The target is a putative endonuclease from Algoriphagus.

Target sequence: MDEFVVYILFSPSTGKTYTGMTSDLITRFNFHNFKSTKGFTTRYRPWMVVFVEFFDSKKDALKREKELKSGKGRDWVKNYVLPNFH

Starting binder sequence: EIEEEIEKEAKKKLKKGKIKNIQLEIEFETKKGEEETIKLVLLIPGGDDEEAIEYELRQIKRFLRFFRRLREELAKDEDILPNIKLSYKIEEVE

Predicted complex (target, then binder):
Amino acid sequence: MDEFVVYILFSPSTGKTYTGMTSDLITRFNFHNFKSTKGFTTRYRPWMVVFVEFFDSKKDALKREKELKSGKGRDWVKNYVLPNFH
Amino acid sequence: EIEEEIEKEAKKKLKKGKIKNIQLEIEFETKKGEEETIKLVLLIPGGDDEEAIEYELRQIKRFLRFFRRLREELAKDEDILPNIKLSYKIEEVE
Repeated sequence: MDEFVVYILFSPSTGKTYTGMTSDLITRFNFHNFKSTKGFTTRYRPWMVVFVEFFDSKKDALKREKELKSGKGRDWVKNYVLPNFH
Repeated sequence: EIEEEIEKEAKKKLKKGKIKNIQLEIEFETKKGEEETIKLVLLIPGGDDEEAIEYELRQIKRFLRFFRRLREELAKDEDILPNIKLSYKIEEVE
């Protein structure tokens, strides 16, 4: 069973977003946040996962990732996603 | 398990077209005394036909599975205290 995830991270402290696609969200998230206790930094937390979408095919996931990285995608995140968070 | 409770509530509200997003939160302390929060959000685009509801329910189930795996990884981390707190919010439209 193949599972592909398109995701967006948001850092409230820096205002930065990151859009990615992975076939293993747990491993990707663990690598950034839990691979070792020395790798956790409180100054960039909380990293919020403000969007996830799951796909059965890599092709569809890559297409969606490309849409979200486009100008329309960034506008959508800024106007519809981020205002839901305080 | 908290995920089963969330899924049951989400199914009810989704059939009514009432969900804007689902927010999940994990609060924990490290052995160094640091308090940490992880927040996960699934946005529900909306749609009231059966195909849209079925799609969103699959997304919700996958989201809850990720949440469970993440909290289990935290619970077995030797540098994290066992006082992990879980909370959720299903934010409704209007």

Every structure and binding outcome described here is a computational prediction, not a measurement.

## Round 1

Would N21L+E36Q+Y55H strengthen the binder's grip? Its Asn21 grazes target Asn84, Glu36 forms a salt bridge with target Arg45, and Tyr55 hydrogen-bonds to target Glu53.

No, predicted binding stays roughly where it was. Leu21 packs against target Asn84, while Gln36 and His55 find no lasting partners, so those two polar links seem dispensable here. Only improvements are carried forward, and the starting binder remains the working design.

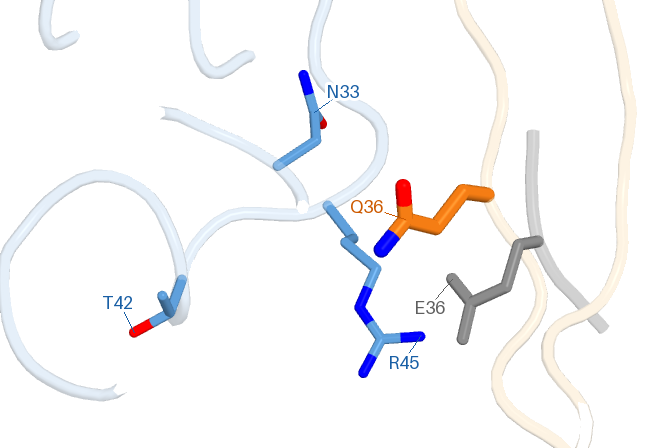
E36Q near target Asn33, Thr42 and Arg45, with the old side chain gray, the new one orange and target residues blue. Dashes in these pictures mark polar contacts in a single prediction; the text goes by what most predictions agree on, which may be fewer bonds.

## Round 2

With L70Y, would the binder hold on more firmly? Leu70, on its second helix, rests against target Phe34.

Yes, more firmly, by prediction. Tyr70 packs against target Ile26, Phe29 and Asn30 and hydrogen-bonds to Asn30. A ring with a polar tip probably suits this partly greasy, partly polar helix face. L70Y joins the working design.

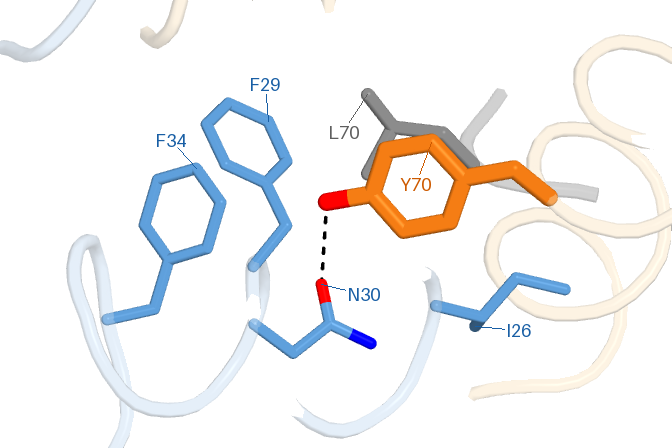
L70Y with target Ile26, Phe29, Asn30 and Phe34.

## Round 3

Were the binder to carry E36K+Q59I+R62P, how would it fare? Glu36 now touches target Phe34. Gln59 and Arg62 both lie against target Phe54, the first hydrogen-bonding to its backbone, the second pairing with target Asp56.

Likely far worse, and no reliable bound arrangement emerges. Proline may disrupt the helix and isoleucine cannot make glutamine's hydrogen bond, but the blame cannot be divided.

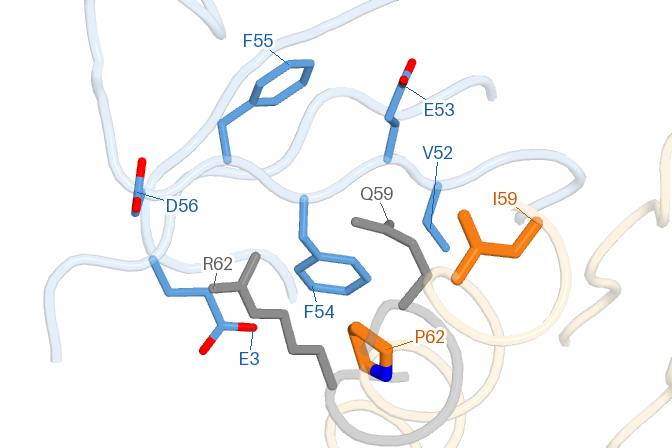
R62P and Q59I with target Glu3, Phe54 and Asp56.

## Round 4

Would I38L+K39N+R69Y tighten binding? On the binder's second strand, Ile38 contacts target Phe29 and Phe34, while Lys39 touches target Met48 and bonds backbone to backbone with target Val49. Helical Arg69 leans on target Ile26.

No, the predicted grip is much weaker, with no trustworthy placement. Leucine and asparagine favor strands less than the residues they replace, which might unsettle the pairing, though no mutation is isolated.

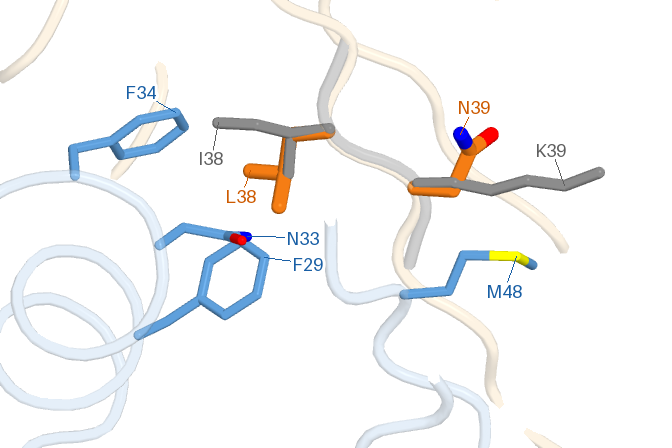
K39N and I38L, overlaid on the earlier design's pose, with target Phe29, Phe34 and Met48.

## Round 5

Given E73Q, would the binder hold more firmly? Its helical Glu73 only brushes target Ile26.

No, it is expected to hold about as firmly as before. Gln73 gains a hydrogen bond to target Asn30, but a bond at the rim may merely replace one with water.

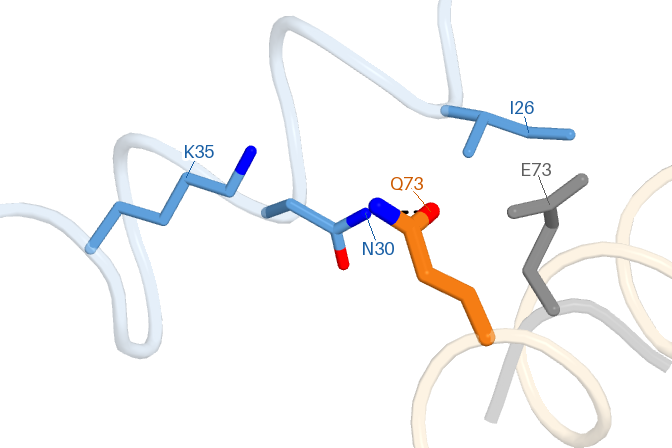
E73Q with target Ile26, Asn30 and Lys35.

## Round 6

How would R69F+Y70V+E73I compare with the working design? All three binder positions meet target Ile26, and Tyr70 also engages target Phe29 and Asn30.

Likely far worse, and the binder cannot be placed with confidence. Valine lacks tyrosine's reach and hydroxyl, a plausible cost, although the other mutations may contribute.

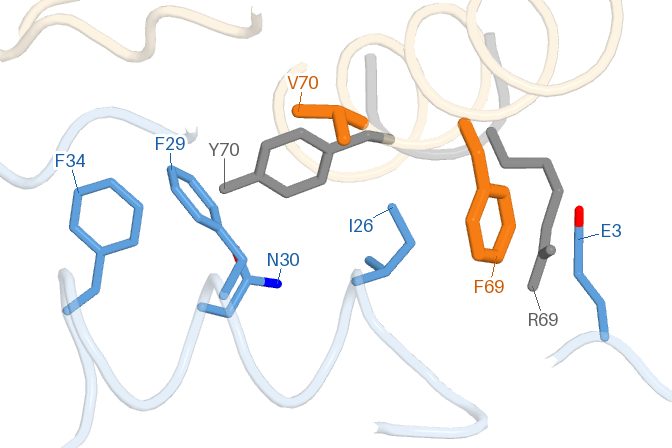
Y70V and R69F with target Ile26, Phe29 and Asn30.

## Round 7

Would R69F alone strengthen the grip? The binder's Arg69 lies against target Ile26.

No, it weakens predicted binding. Phe69 still touches that isoleucine, while binder Leu42 loses target Val52 and binder Phe66 gains target Phe54. A rigid ring may shift the fit, but the contacts give no clear explanation.

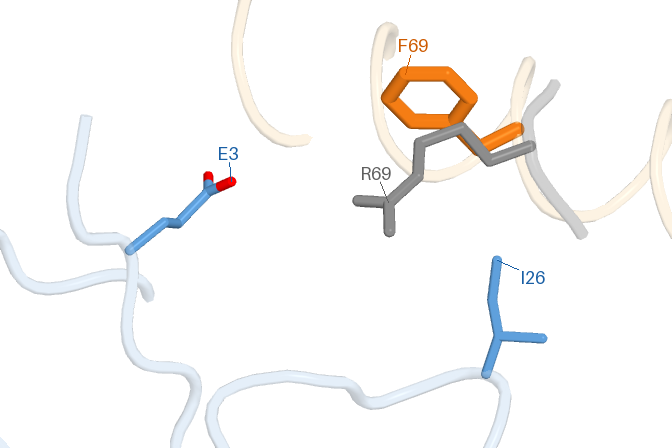
R69F with target Glu3 and Ile26.

## Round 8

With V41L+Q59W+R65N, would the hold be firmer? Binder Val41 pairs with the backbone of target Val49 and touches target Val50 and Phe85. Gln59 bonds to the backbone of target Phe54, and Arg65 forms a salt bridge with target Glu3.

No, the modelled hold is far less firm. Leu41 keeps its packing but loses the backbone bond, Trp59 rests on target Glu53 instead, and Asn65 has no steady partner. These losses together suggest a poorly seated binder.

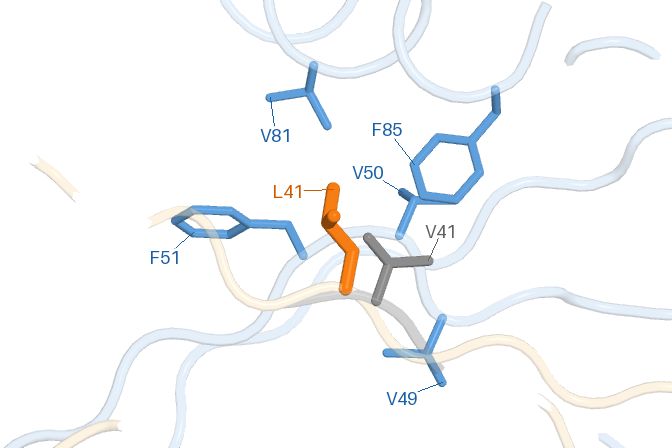
V41L with target Val49, Val50 and Phe85.

## Round 9

How would the binder fare carrying K39M+L42I+F63L? Its Lys39 contacts target Met48 and Val49, Leu42 touches target Val52, and Phe63 covers target Val52 and Phe54.

Likely on par with the working design. Met39 preserves both the packing and the backbone bond, whereas Ile42 and Leu63 only skim their partners. Close packing at those two positions appears negotiable.

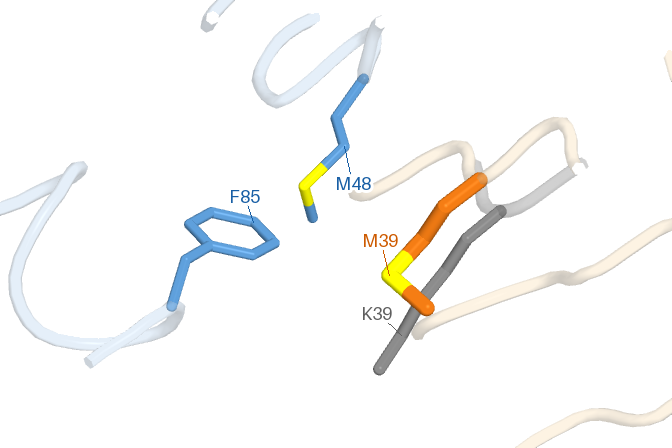
K39M with target Met48 and Phe85.

## Round 10

Would R62E improve the grip? Binder Arg62 lies on target Phe54 and forms a salt bridge with target Asp56.

No, predicted binding weakens. Glu62 keeps the packing but brings a negative charge close to target Glu3. Repulsion is the likely cost, even though binder Arg58 takes over the salt bridge.

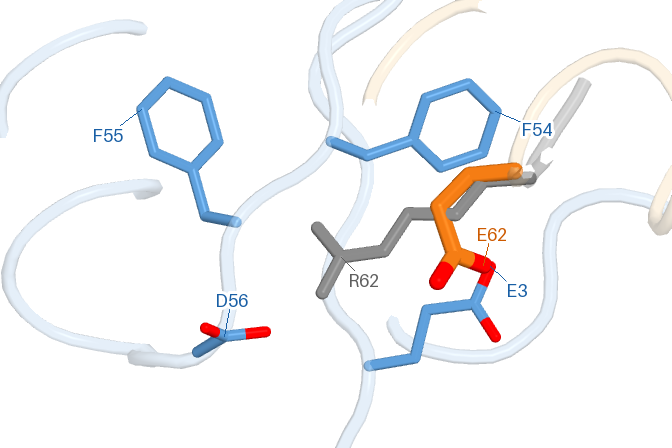
R62E with target Glu3, Phe54 and Asp56.

## Round 11

With V41M, would the binder hold more firmly? Val41 bonds to the backbone of target Val49 and nestles against target Val50 and Phe85.

Yes, far more firmly in the prediction. Met41 keeps those contacts and reaches target Val81 and Asn84, its long, flexible chain apparently filling spare room. Binder Asn21, Gln23 and Lys39 also gain hydrogen bonds to the target's C-terminal end. V41M enters the working design.

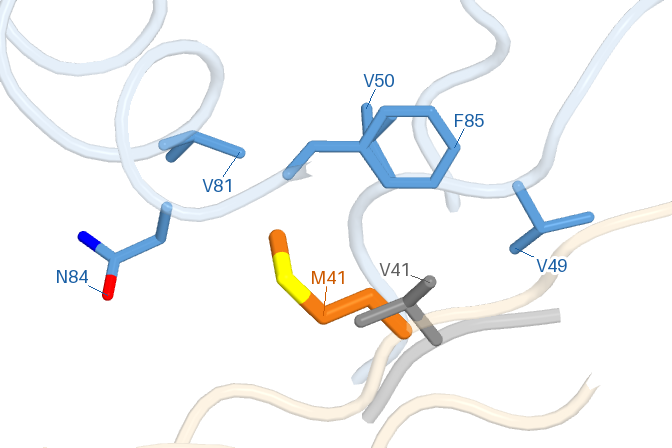
V41M with target Val50, Val81, Asn84 and Phe85.

## Round 12

Were the binder to carry K39I, how would it do? Besides its backbone bond to target Val49, Lys39 now touches target Met48 and Phe85 and hydrogen-bonds to the backbone of target His86.

Likely worse than the working design. Ile39 retains the packing and strand pairing but cannot bond to target His86, and binder Met41 slips off target Val81. Either loss could matter in this setting.

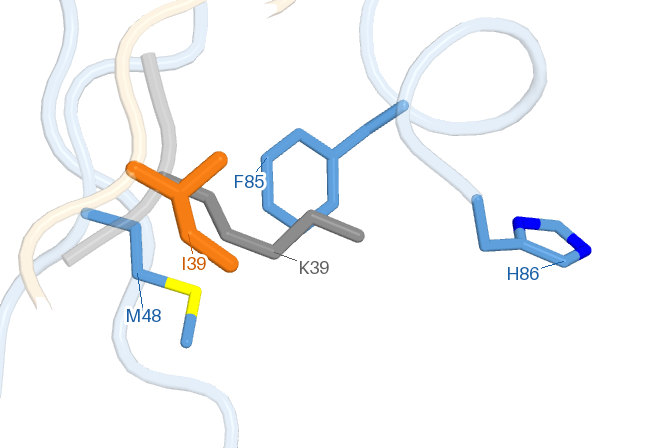
K39I with target Met48, Phe85 and His86.

## Round 13

Would I38T+L40D+Y70W strengthen binding? Binder Ile38 touches target Phe29, Leu40 touches target Val49, and Tyr70 spans target Ile26, Phe29 and Asn30.

No, the computed grip is much weaker. Thr38 loses contact, Asp40 sets a charge against the greasy valine, and Trp70 gives up target Ile26 and the hydrogen bond to Asn30. Any of these could be responsible.

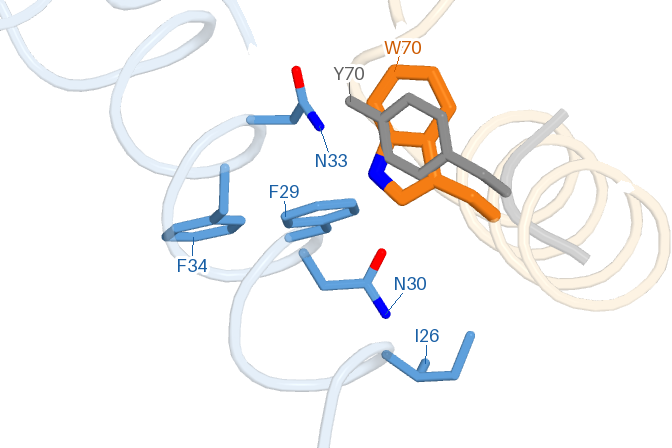
Y70W with target Ile26, Phe29 and Asn30.

## Round 14

Given M41G, would the hold be firmer? The binder's Met41 sits among target Val50, Val81, Asn84 and Phe85.

No, it is predicted to be less firm. Gly41 keeps only the backbone bond to target Val49. Binder Lys20 picks up target Asn84, but this evidently does not offset the lost packing here.

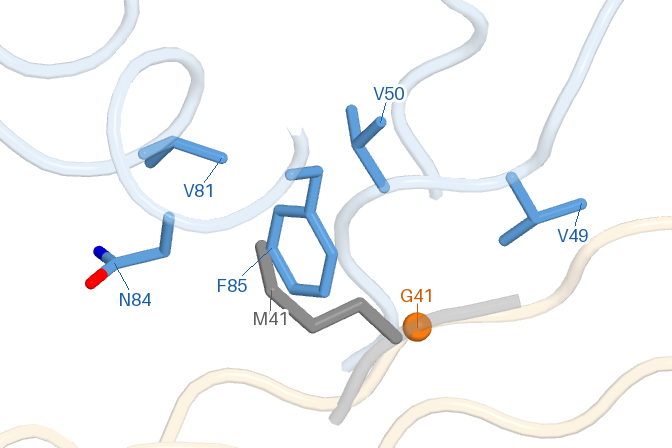
M41G with target Val49, Val50, Val81, Asn84 and Phe85.

## Round 15

How would the binder fare with R69Q? Its Arg69 rests on target Ile26.

Likely level with the working design. Gln69 makes the same contact, though binder Tyr70 loses its own with that isoleucine. A flexible polar chain seems sufficient, charged or not.

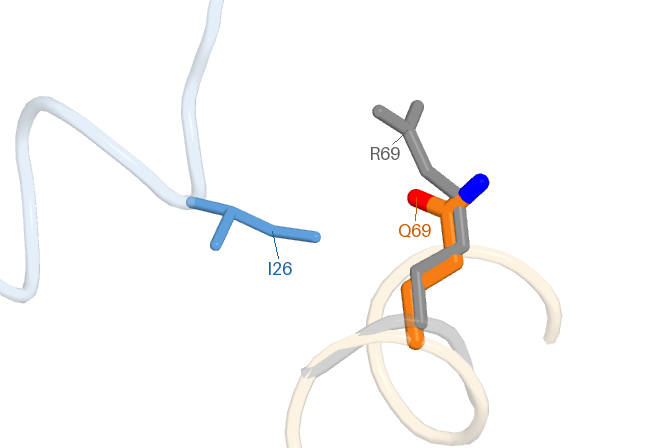
R69Q with target Ile26.

## Round 16

Would M41A strengthen the grip? Binder Met41 reaches past target Val50 and Phe85 to Val81 and Asn84.

No, modelled binding weakens. Ala41 keeps the backbone bond and touches target Val50 and Phe85, but seems too short for the other two. Binder Asn21 and Lys39 also lose their hydrogen bonds to the target's tail.

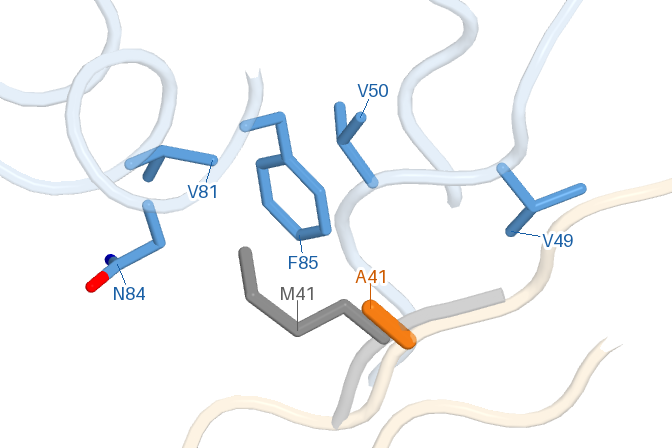
M41A with target Val50, Val81, Asn84 and Phe85.

## Round 17

With K39I+M41G+F66L, would the binder hold more firmly? Lys39 and Met41 pair with the target's strand and contact its tail, while helical Phe66 lies on target Leu25 and Ile26.

Yes, more firmly, according to the prediction. Ile39 and Gly41 keep their backbone bonds to target Val49, and Leu66 adds target Phe54 to the old contacts. Binder Lys20, Gln23 and Leu42 gain target Asn84, Phe85 and Val52, respectively. K39I and M41G each hurt alone, so the smaller Leu66 may let the binder settle differently, but F66L is never tried by itself. All three enter the working design.

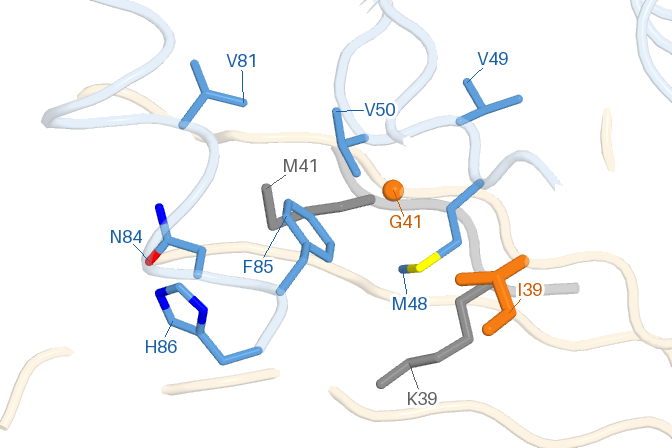
M41G and K39I with target Met48, Val49, Val50 and Phe85.

## Round 18

Were the binder to carry G41L+L43H+R62Y, how would it fare? Gly41 bonds to the backbone of target Val49, Leu43 touches target Trp76 and Val81, and Arg62 lies on target Phe54 with salt bridges to target Glu3 and Asp56.

Likely far worse. Leu41 adds packing on target Val50 and Phe85, but His43 loses target Val81, and Tyr62 trades both salt bridges for packing and a hydrogen bond to Asp56. The lost charge is one plausible cause among several.

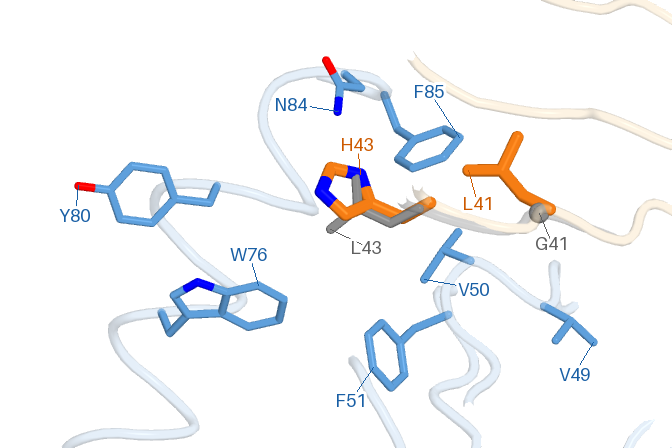
G41L and L43H with target Val50, Trp76 and Phe85.

## What does this target want?

The best design comes from round 17. It differs from the start by K39I+V41G+F66L+L70Y and is predicted to bind far better, with a confidently modelled interface.

Final binder sequence: EIEEEIEKEAKKKLKKGKIKNIQLEIEFETKKGEEETIILGLLIPGGDDEEAIEYELRQIKRFLRLFRRYREELAKDEDILPNIKLSYKIEEVE

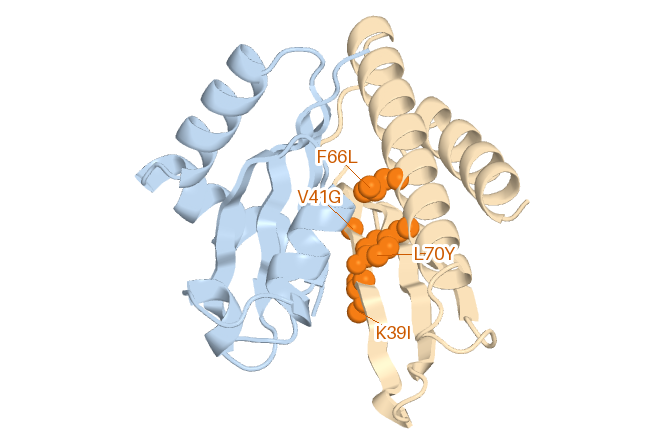
The final complex, with the target pale blue, the binder pale orange and side chains that differ from the start as orange spheres.

The predictions favor a binder strand whose positions 39 and 41 pair with the backbone of target Val49, with hydrophobic side chains at 38, 40 and 43. Position 41 depends on context: methionine beats valine, alanine and glycine as a single change, yet glycine serves alongside Ile39 and Leu66.

On the binder's helix, they favor Tyr70 against target Ile26, Phe29 and Asn30, a hydrophobic residue at 66, and a flexible polar one at 69. Arg62 suits the acidic patch of target Glu3 and Asp56, and the best design also keeps Gln59 and Arg65 for their polar bonds.

They disfavor a negative charge at binder position 62 and phenylalanine at 69. Proline in the helix, aspartate at 40 and replacements for Tyr70 also look risky, though that evidence comes only from combined mutations.